Q: What is the target, and where does the binder sit?

A: It is the bacterial histidine biosynthesis bifunctional protein HisIE, possibly just one domain of it. The binder is a nanobody, modelled against a site made of helix, strand and loop residues. All structures and binding effects here come from computation rather than measurement.

Q: These are the sequences, each numbered sequentially.

Target: MPTIVIDDRTKQVLMMAYVNEESFNLSLKTRQTWFWSRSRKELWHKGATSGNTQQIVSIDIDCDEDTLLMKVIPAGPACHTGHTSCFYRTILPVANEEE

Starting nanobody: QVQLQESGGGLVQAGGSLRLSCAASGRTSGTFGMGWFRQAPGKEREFVAAIYLSVDYTNYADSVKGRFTISRDNAKNTVYLQMNSLKPEDTAVYYCAAKAFISSNRMSTYWGQGTQVTVSS

Structure prediction before any mutation:
Amino acid sequence: MPTIVIDDRTKQVLMMAYVNEESFNLSLKTRQTWFWSRSRKELWHKGATSGNTQQIVSIDIDCDEDTLLMKVIPAGPACHTGHTSCFYRTILPVANEEE
Amino acid sequence: QVQLQESGGGLVQAGGSLRLSCAASGRTSGTFGMGWFRQAPGKEREFVAAIYLSVDYTNYADSVKGRFTISRDNAKNTVYLQMNSLKPEDTAVYYCAAKAFISSNRMSTYWGQGTQVTVSS
Repeated sequence: MPTIVIDDRTKQVLMMAYVNEESFNLSLKTRQTWFWSRSRKELWHKGATSGNTQQIVSIDIDCDEDTLLMKVIPAGPACHTGHTSCFYRTILPVANEEE
Repeated sequence: QVQLQESGGGLVQAGGSLRLSCAASGRTSGTFGMGWFRQAPGKEREFVAAIYLSVDYTNYADSVKGRFTISRDNAKNTVYLQMNSLKPEDTAVYYCAAKAFISSNRMSTYWGQGTQVTVSS
């Protein structure tokens, strides 16, 4: 299941990853985000090595019941690049309105 | 694929107690939560209580805290709602619900048929 992670305090979208049944149950048990890597076919505990864990405040599901929203308190940057959010590169900037 | 069978509803005087049961059958693997909702005439269905099966968390609506207790059988196929100190405003049809993974990409909610609880003054 695709899973959107937002900062509960700032409401900033931090990252997106995937969750399966096992990673979801680990997330409930630990109150920290656990994901499923589809490419590596393995569980991963966000921030286990870096210390940049994400403490879960709440989990919502979308209207079609196929996408999760996790509200978290992050211990540090969500992106491995050091950025707070993984969404830091712009493809289409806010346009200047006409003069 | 999950079938839910409720029982234990009925008529009771205010201040009394009832215990609702919900037996789950069929394909119950992937179920991570079970709970109770209720619907009074002319009102929307509202949350009452939930239990999360993998982590033993319980959650209650404010209106029932301290009066209602949700629990589960050790066999994990049945949940109970113990309703104490019942009030006329608790009168409703009570529905059992189960939430489960139906695939790696989707959850689903399964509902029971409902059981009537009527609390007379």

What touches what?

A: Binder Phe32, Phe101 and Met107 pack against target Phe24, and binder Val55 against target Leu28 and Lys29. Binder Lys99 and Arg106 form salt bridges with target Glu65 and Asp66, respectively. Every substitution is made in the template, meaning the best nanobody so far.

Q: What happens with p.Ser104Arg, p.Met107Phe and p.Ser108Thr in CDR3?

A: Predicted binding is greatly reduced, with no reliable pose. In the template, Ser104 and Met107 make backbone hydrogen bonds to target Met1 and Glu65, respectively, while Ser108 only grazes Glu65. The three effects cannot be separated.

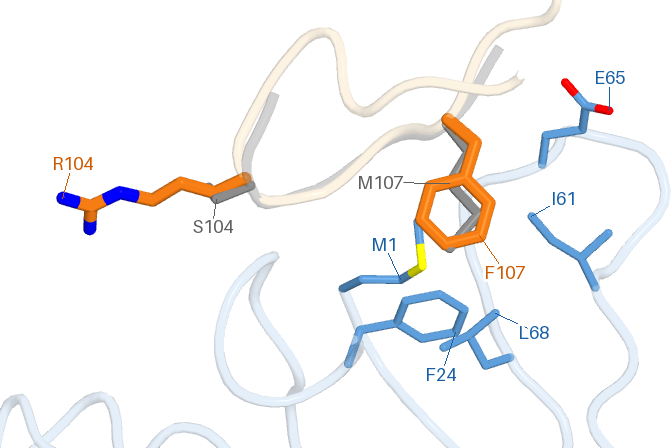
Substitutions p.Met107Phe and p.Ser104Arg near target Met1, Phe24 and Glu65, with old side chains gray, new ones orange and target residues blue. Dashes in these pictures mark polar contacts in a single prediction; some don't hold up in repeat predictions, and the text doesn't count them.

Q: And p.Met107Phe alone?

A: It comes out far behind in the prediction, again without a dependable pose. Met107 fills a hydrophobic patch formed by target Met1, Phe24, Ile61 and Leu68. A rigid ring may fit less readily than flexible methionine, at least in this template.

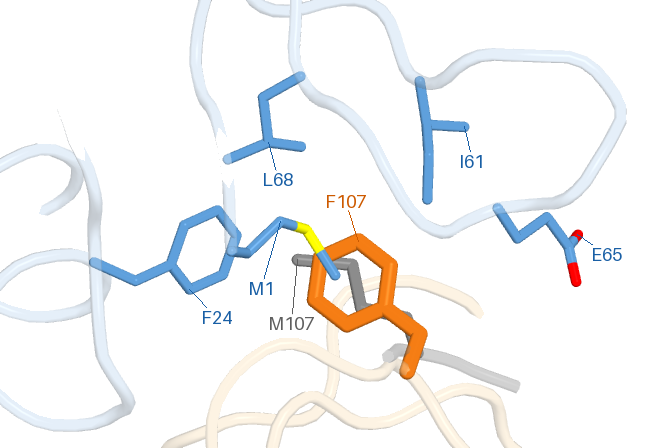
Substitution p.Met107Phe beside target Met1, Phe24, Ile61 and Leu68.

Q: What does p.Gly30Arg do in CDR1?

A: Predicted binding is improved, and this becomes the template. Glycine hardly reaches target Glu21, whereas arginine forms a salt bridge with it, the likely source of the gain. Binder Ser104 also gains a backbone hydrogen bond to Glu21, although some CDR3 contacts with target Met1, Asp64 and Glu65 are lost.

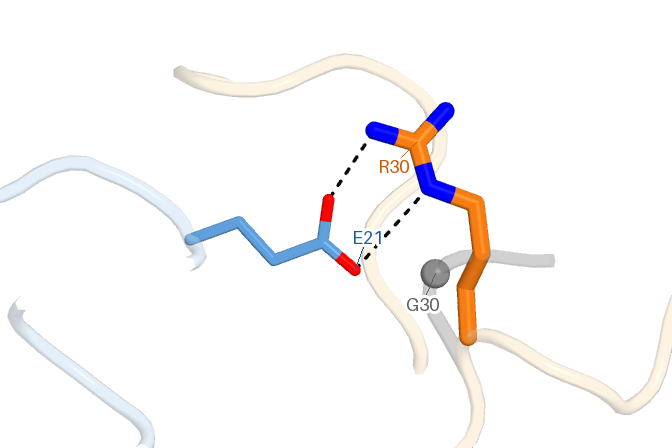
Substitution p.Gly30Arg beside target Glu21.

Q: How about p.Lys99Trp, p.Asn105Glu and p.Ser108Lys in CDR3?

A: This variant is superior by the score, and all three carry forward. Trp99 gives up the salt bridge to target Glu65 and finds no steady partner. Glu105 packs against target Asn20, which asparagine only brushed, and position 108 still just grazes Glu65. These contacts do not readily explain the gain.

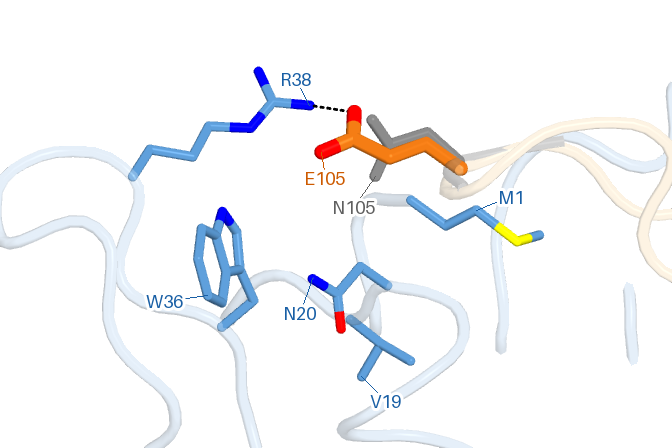
Substitution p.Asn105Glu near target Met1, Val19 and Asn20.

Q: What about p.Phe32Tyr in CDR1, p.Tyr57Ser in CDR2 and p.Trp99Glu?

A: Predicted binding is much weaker, and the pose is uncertain. Binder Tyr57 and Trp99 have little target contact to lose, but Phe32 rests on target Phe24. A hydroxyl there could be awkward, as could a new acid facing an acidic site; neither is tested alone.

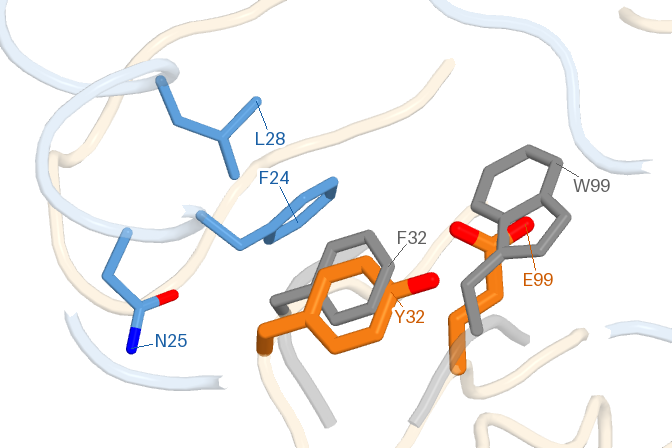
Substitutions p.Phe32Tyr and p.Trp99Glu with target Phe24, Asn25 and Leu28.

Q: And p.Arg30Ser, p.Glu105Asn and p.Met107Leu?

A: The variant comes out behind in the prediction. Ser30 loses the salt bridge to target Glu21, and Leu107 keeps target Met1 and Ile61 but loses Phe24 and Leu68. New hydrogen bonds, from binder Asn105 to the target Met1 backbone and binder Tyr57 to target Arg31, apparently do not compensate.

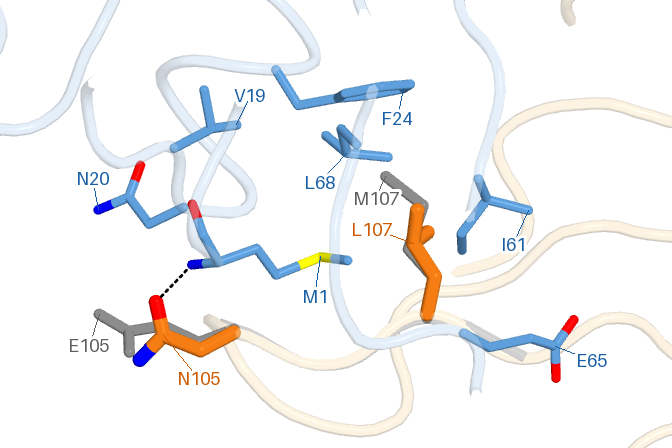
Substitutions p.Met107Leu and p.Glu105Asn near target Met1, Asn20, Phe24 and Leu68.

Q: What does p.Glu105Asp do?

A: Predicted binding is essentially unchanged, so the template stays. The shorter acid loses the packing against target Asn20 and only skims Met1 and Val19, suggesting that this packing contributes little.

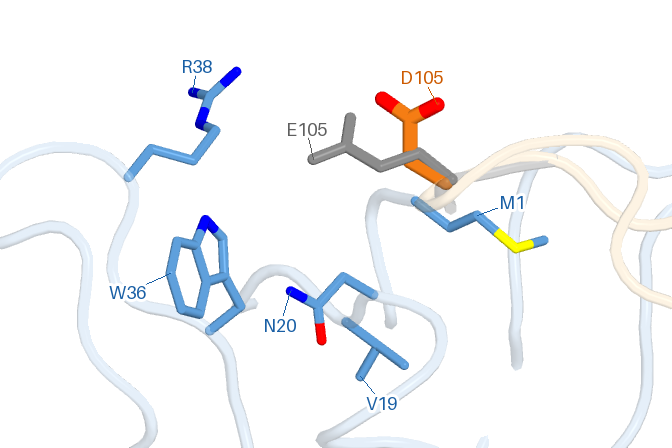
Substitution p.Glu105Asp near target Met1, Val19 and Asn20.

Q: How do p.Phe101Gly, p.Met107Phe and p.Lys108Thr fare?

A: They are far inferior by the score, and no trustworthy pose emerges. Glycine removes the CDR3 ring that covers target Glu21 and Phe24, while Lys108 has little contact to lose. The change at 107 could also contribute.

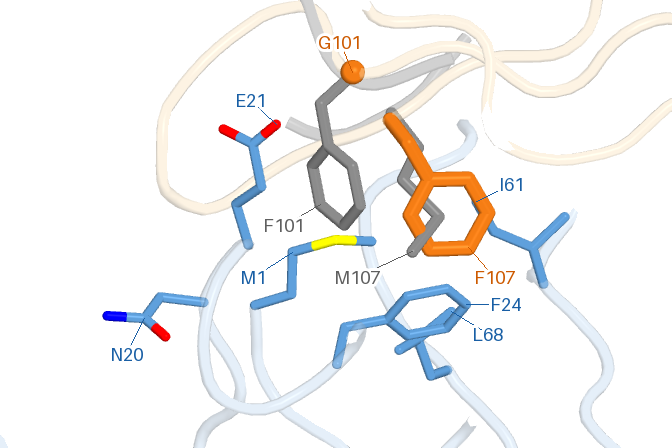
Substitutions p.Met107Phe and p.Phe101Gly, overlaid on the template's pose, near target Glu21, Phe24 and Ile61.

Q: And p.Phe101Glu by itself?

A: Predicted binding is sharply reduced, with no settled pose. An acid replaces the ring lying against target Glu21 and Phe24, probably both sacrificing packing and repelling Glu21.

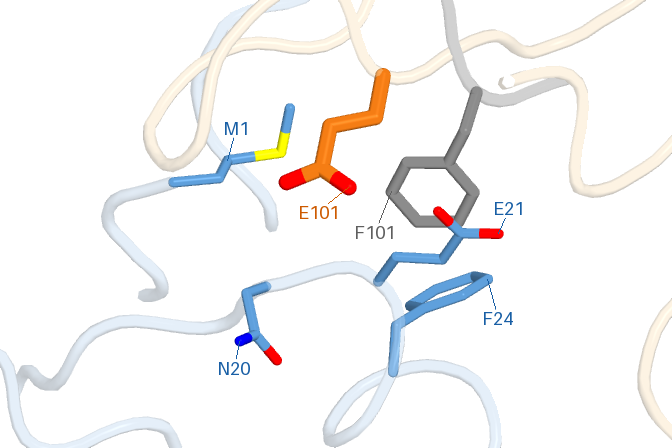
Substitution p.Phe101Glu near target Asn20, Glu21 and Phe24.

Q: What about p.Tyr57Asn, p.Phe101Leu and p.Met107Phe?

A: This combination falls far behind in the prediction and cannot be placed reliably. Binder Tyr57 only brushes target Arg31, but the other substitutions both alter the packing around target Phe24. Leucine is hydrophobic yet lacks a flat aromatic face, which may matter.

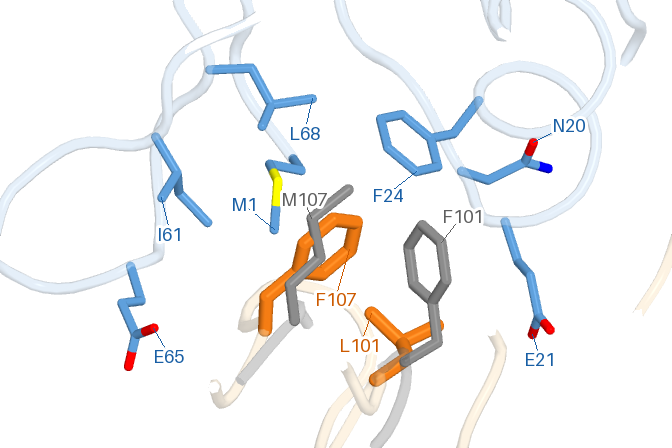
Substitutions p.Met107Phe and p.Phe101Leu near target Glu21, Phe24 and Leu68.

Q: And p.Phe32Ile, p.Phe101Leu and p.Ser104Leu?

A: Predicted binding is far weaker, leaving the pose unresolved. Two rings that pack against target Phe24 disappear together, a plausible cause. Binder Ser104 bonds to target Glu21 through its backbone, so the effect of its side chain is unclear.

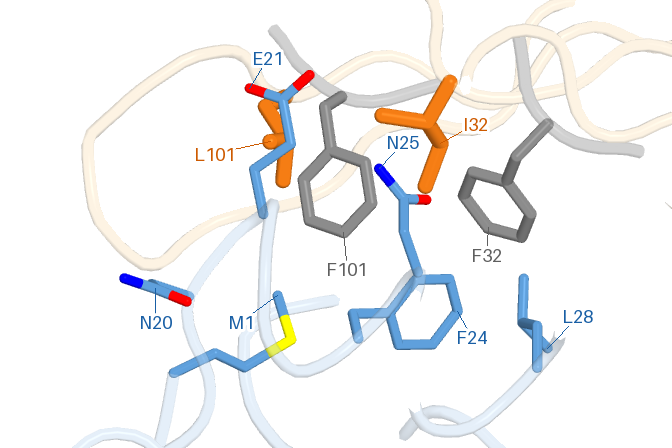
Substitutions p.Phe32Ile and p.Phe101Leu near target Glu21, Phe24 and Leu28.

Q: What comes of p.Asn59Gln in CDR2, with p.Ala100Ser and p.Met107Phe in CDR3?

A: The variant comes out ahead in the prediction and becomes the template. Positions 59 and 100 have no steady target contact before or after. Phe107 covers the same four target residues as methionine. Elsewhere, binder Tyr57 gains a hydrogen bond to target Arg31, and binder Arg106 one to the target Asp64 backbone.

Q: How does that square with p.Met107Phe alone?

A: The surrounding sequence differs, so the ring's fit seems to depend on context. Nearby binder changes might reshape the loop, but the contacts do not show why, and no single substitution can take the credit.

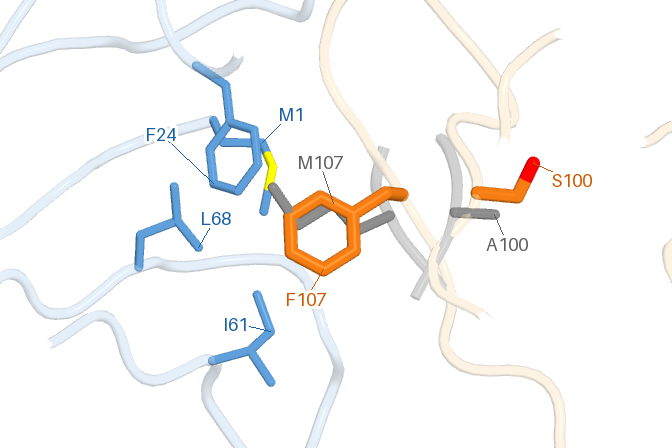
Substitutions p.Met107Phe and p.Ala100Ser with target Met1, Phe24, Ile61 and Leu68.

Q: What about p.Phe101Arg, p.Ser103Ala and p.Glu105Ala in CDR3?

A: Predicted binding is heavily reduced, without a credible pose. Binder Ser103 and Glu105 touch the target only lightly, so suspicion falls on losing the ring against target Glu21 and Phe24.

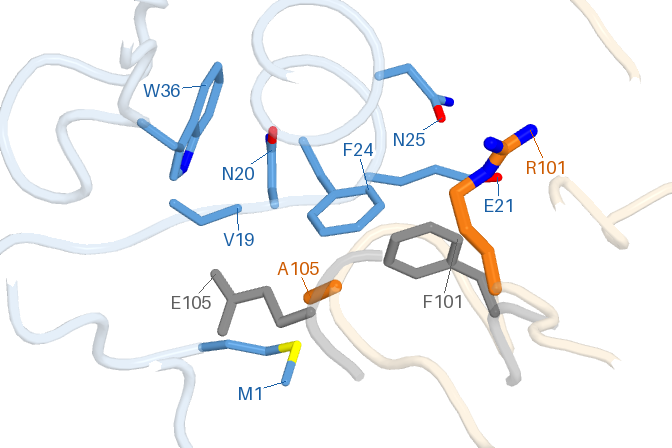
Substitutions p.Glu105Ala and p.Phe101Arg, overlaid on the template's pose, near target Asn20, Glu21 and Phe24.

Q: And p.Tyr57Asp, p.Phe101Trp and p.Ser104Arg?

A: Predicted binding is stronger, and all three enter the template. Asp57 turns the hydrogen bond with target Arg31 into a salt bridge. The larger Trp101 ring keeps target Glu21 and Phe24 and adds Asn20. Arg104 retains the backbone bond to Glu21 and adds a salt bridge with target Glu22. Each is chemically complementary, but their shares are unknown.

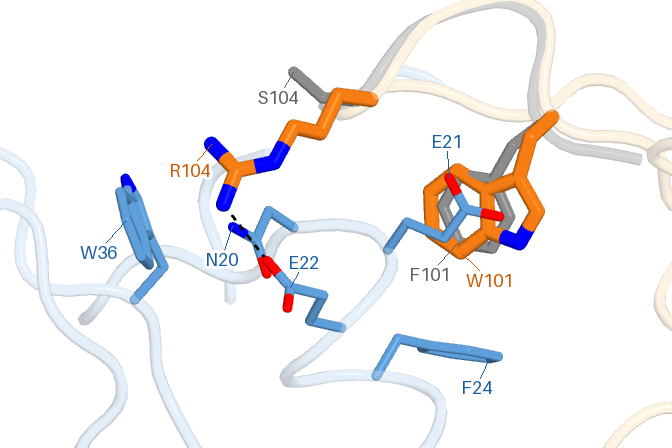
Substitutions p.Phe101Trp and p.Ser104Arg near target Asn20, Glu21, Glu22 and Phe24.

Q: How do p.Val55Gln in CDR2 and p.Trp101Gln and p.Thr109Tyr in CDR3 fare?

A: By the score they are greatly inferior, with no convincing pose. Polar glutamines replace the valine against target Leu28 and Lys29 and the ring against target Phe24. Bulky tyrosine replaces a threonine that hydrogen-bonds to target Glu65. Any of these could be responsible.

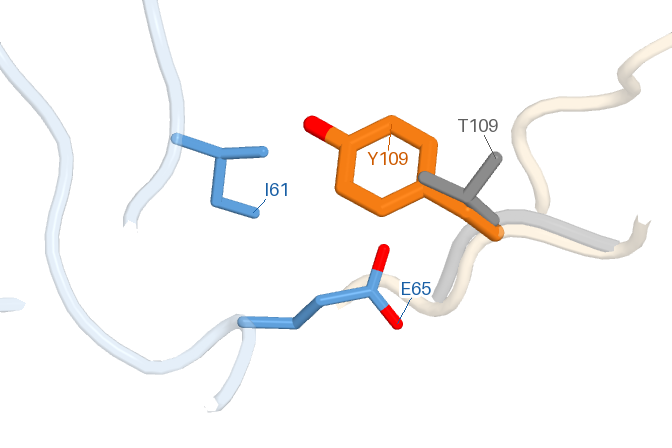
Substitution p.Thr109Tyr, overlaid on the template's pose, near target Ile61 and Glu65.

Q: What about p.Arg30Ser, p.Asp57Tyr and p.Gln59Asn?

A: Predicted binding is reduced. Ser30 has no steady hold on target Glu21. Tyr57 packs against and hydrogen-bonds to target Arg31 but cannot pair with its charge, and position 59 loses a faint touch there. The two lost salt bridges are the likeliest explanation.

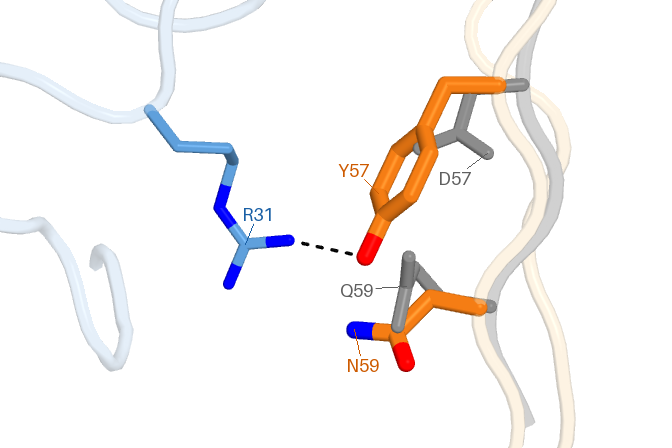
Substitutions p.Asp57Tyr and p.Gln59Asn near target Arg31.

Q: And p.Ser54Phe in CDR2, with p.Glu105Asp and p.Arg106Tyr in CDR3?

A: The variant is about level in the prediction and is not carried forward. Phe54 loses a hydrogen bond to target Asn25. Tyr106 loses those to the backbone of target Asp64 and Glu65, but still packs against Asp66 and adds Met1. Asp105 gains a backbone bond to Met1, and binder Lys108 now packs against Glu65. Gains and losses may cancel.

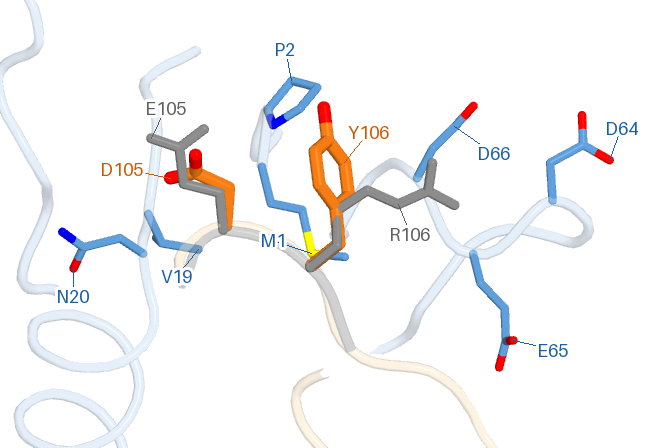
Substitutions p.Arg106Tyr and p.Glu105Asp near target Met1, Asp64, Glu65 and Asp66.

Q: What does p.Trp101Arg do alone?

A: Predicted binding is much weaker, and no reliable pose remains. Tryptophan covers target Asn20, Glu21 and Phe24. Arginine could in principle pair with Glu21, so the result suggests that aromatic packing matters more here than charge.

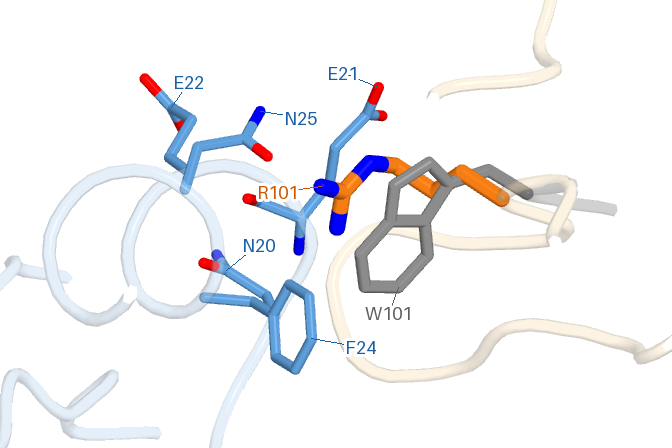
Substitution p.Trp101Arg, overlaid on the template's pose, near target Asn20, Glu21 and Phe24.

Q: Which design is best overall?

A: The template formed by adding p.Tyr57Asp, p.Phe101Trp and p.Ser104Arg. Its predicted binding is far stronger than the starting nanobody's, and its interface is modelled with confidence.

Final nanobody: QVQLQESGGGLVQAGGSLRLSCAASGRTSRTFGMGWFRQAPGKEREFVAAIYLSVDDTQYADSVKGRFTISRDNAKNTVYLQMNSLKPEDTAVYYCAAWSWISRERFKTYWGQGTQVTVSS

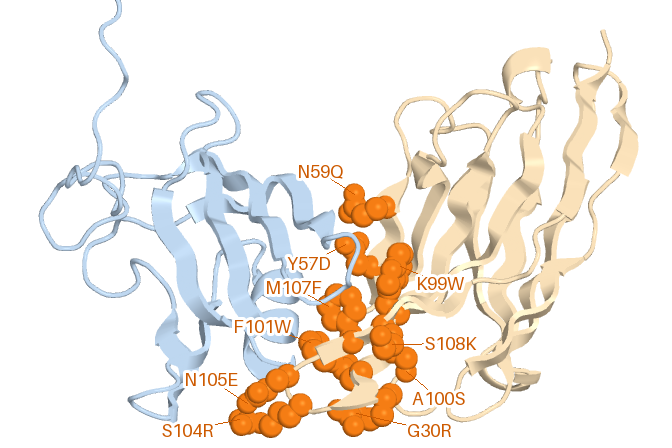
The final complex, with the target pale blue, the binder pale orange and side chains that differ from the start as orange spheres.

Q: What does this target want from a binder?

A: The predictions favor hydrophobic packing around target Phe24, from binder Phe32, an aromatic ring at 101, and methionine or, in a suitable context, phenylalanine at 107. Around that core they favor complementary charges: binder Arg30 for target Glu21, Arg104 for Glu22 and Asp57 for Arg31. Only the first is tested alone.

Binder Val55 against target Leu28 and Lys29, and binder Thr109 against target Glu65, seem worth keeping, while binder positions 54, 105 and 106 appear more tolerant. The predictions argue against giving up the salt bridge at 30 and, above all, against a nonaromatic residue at 101, especially a charged one.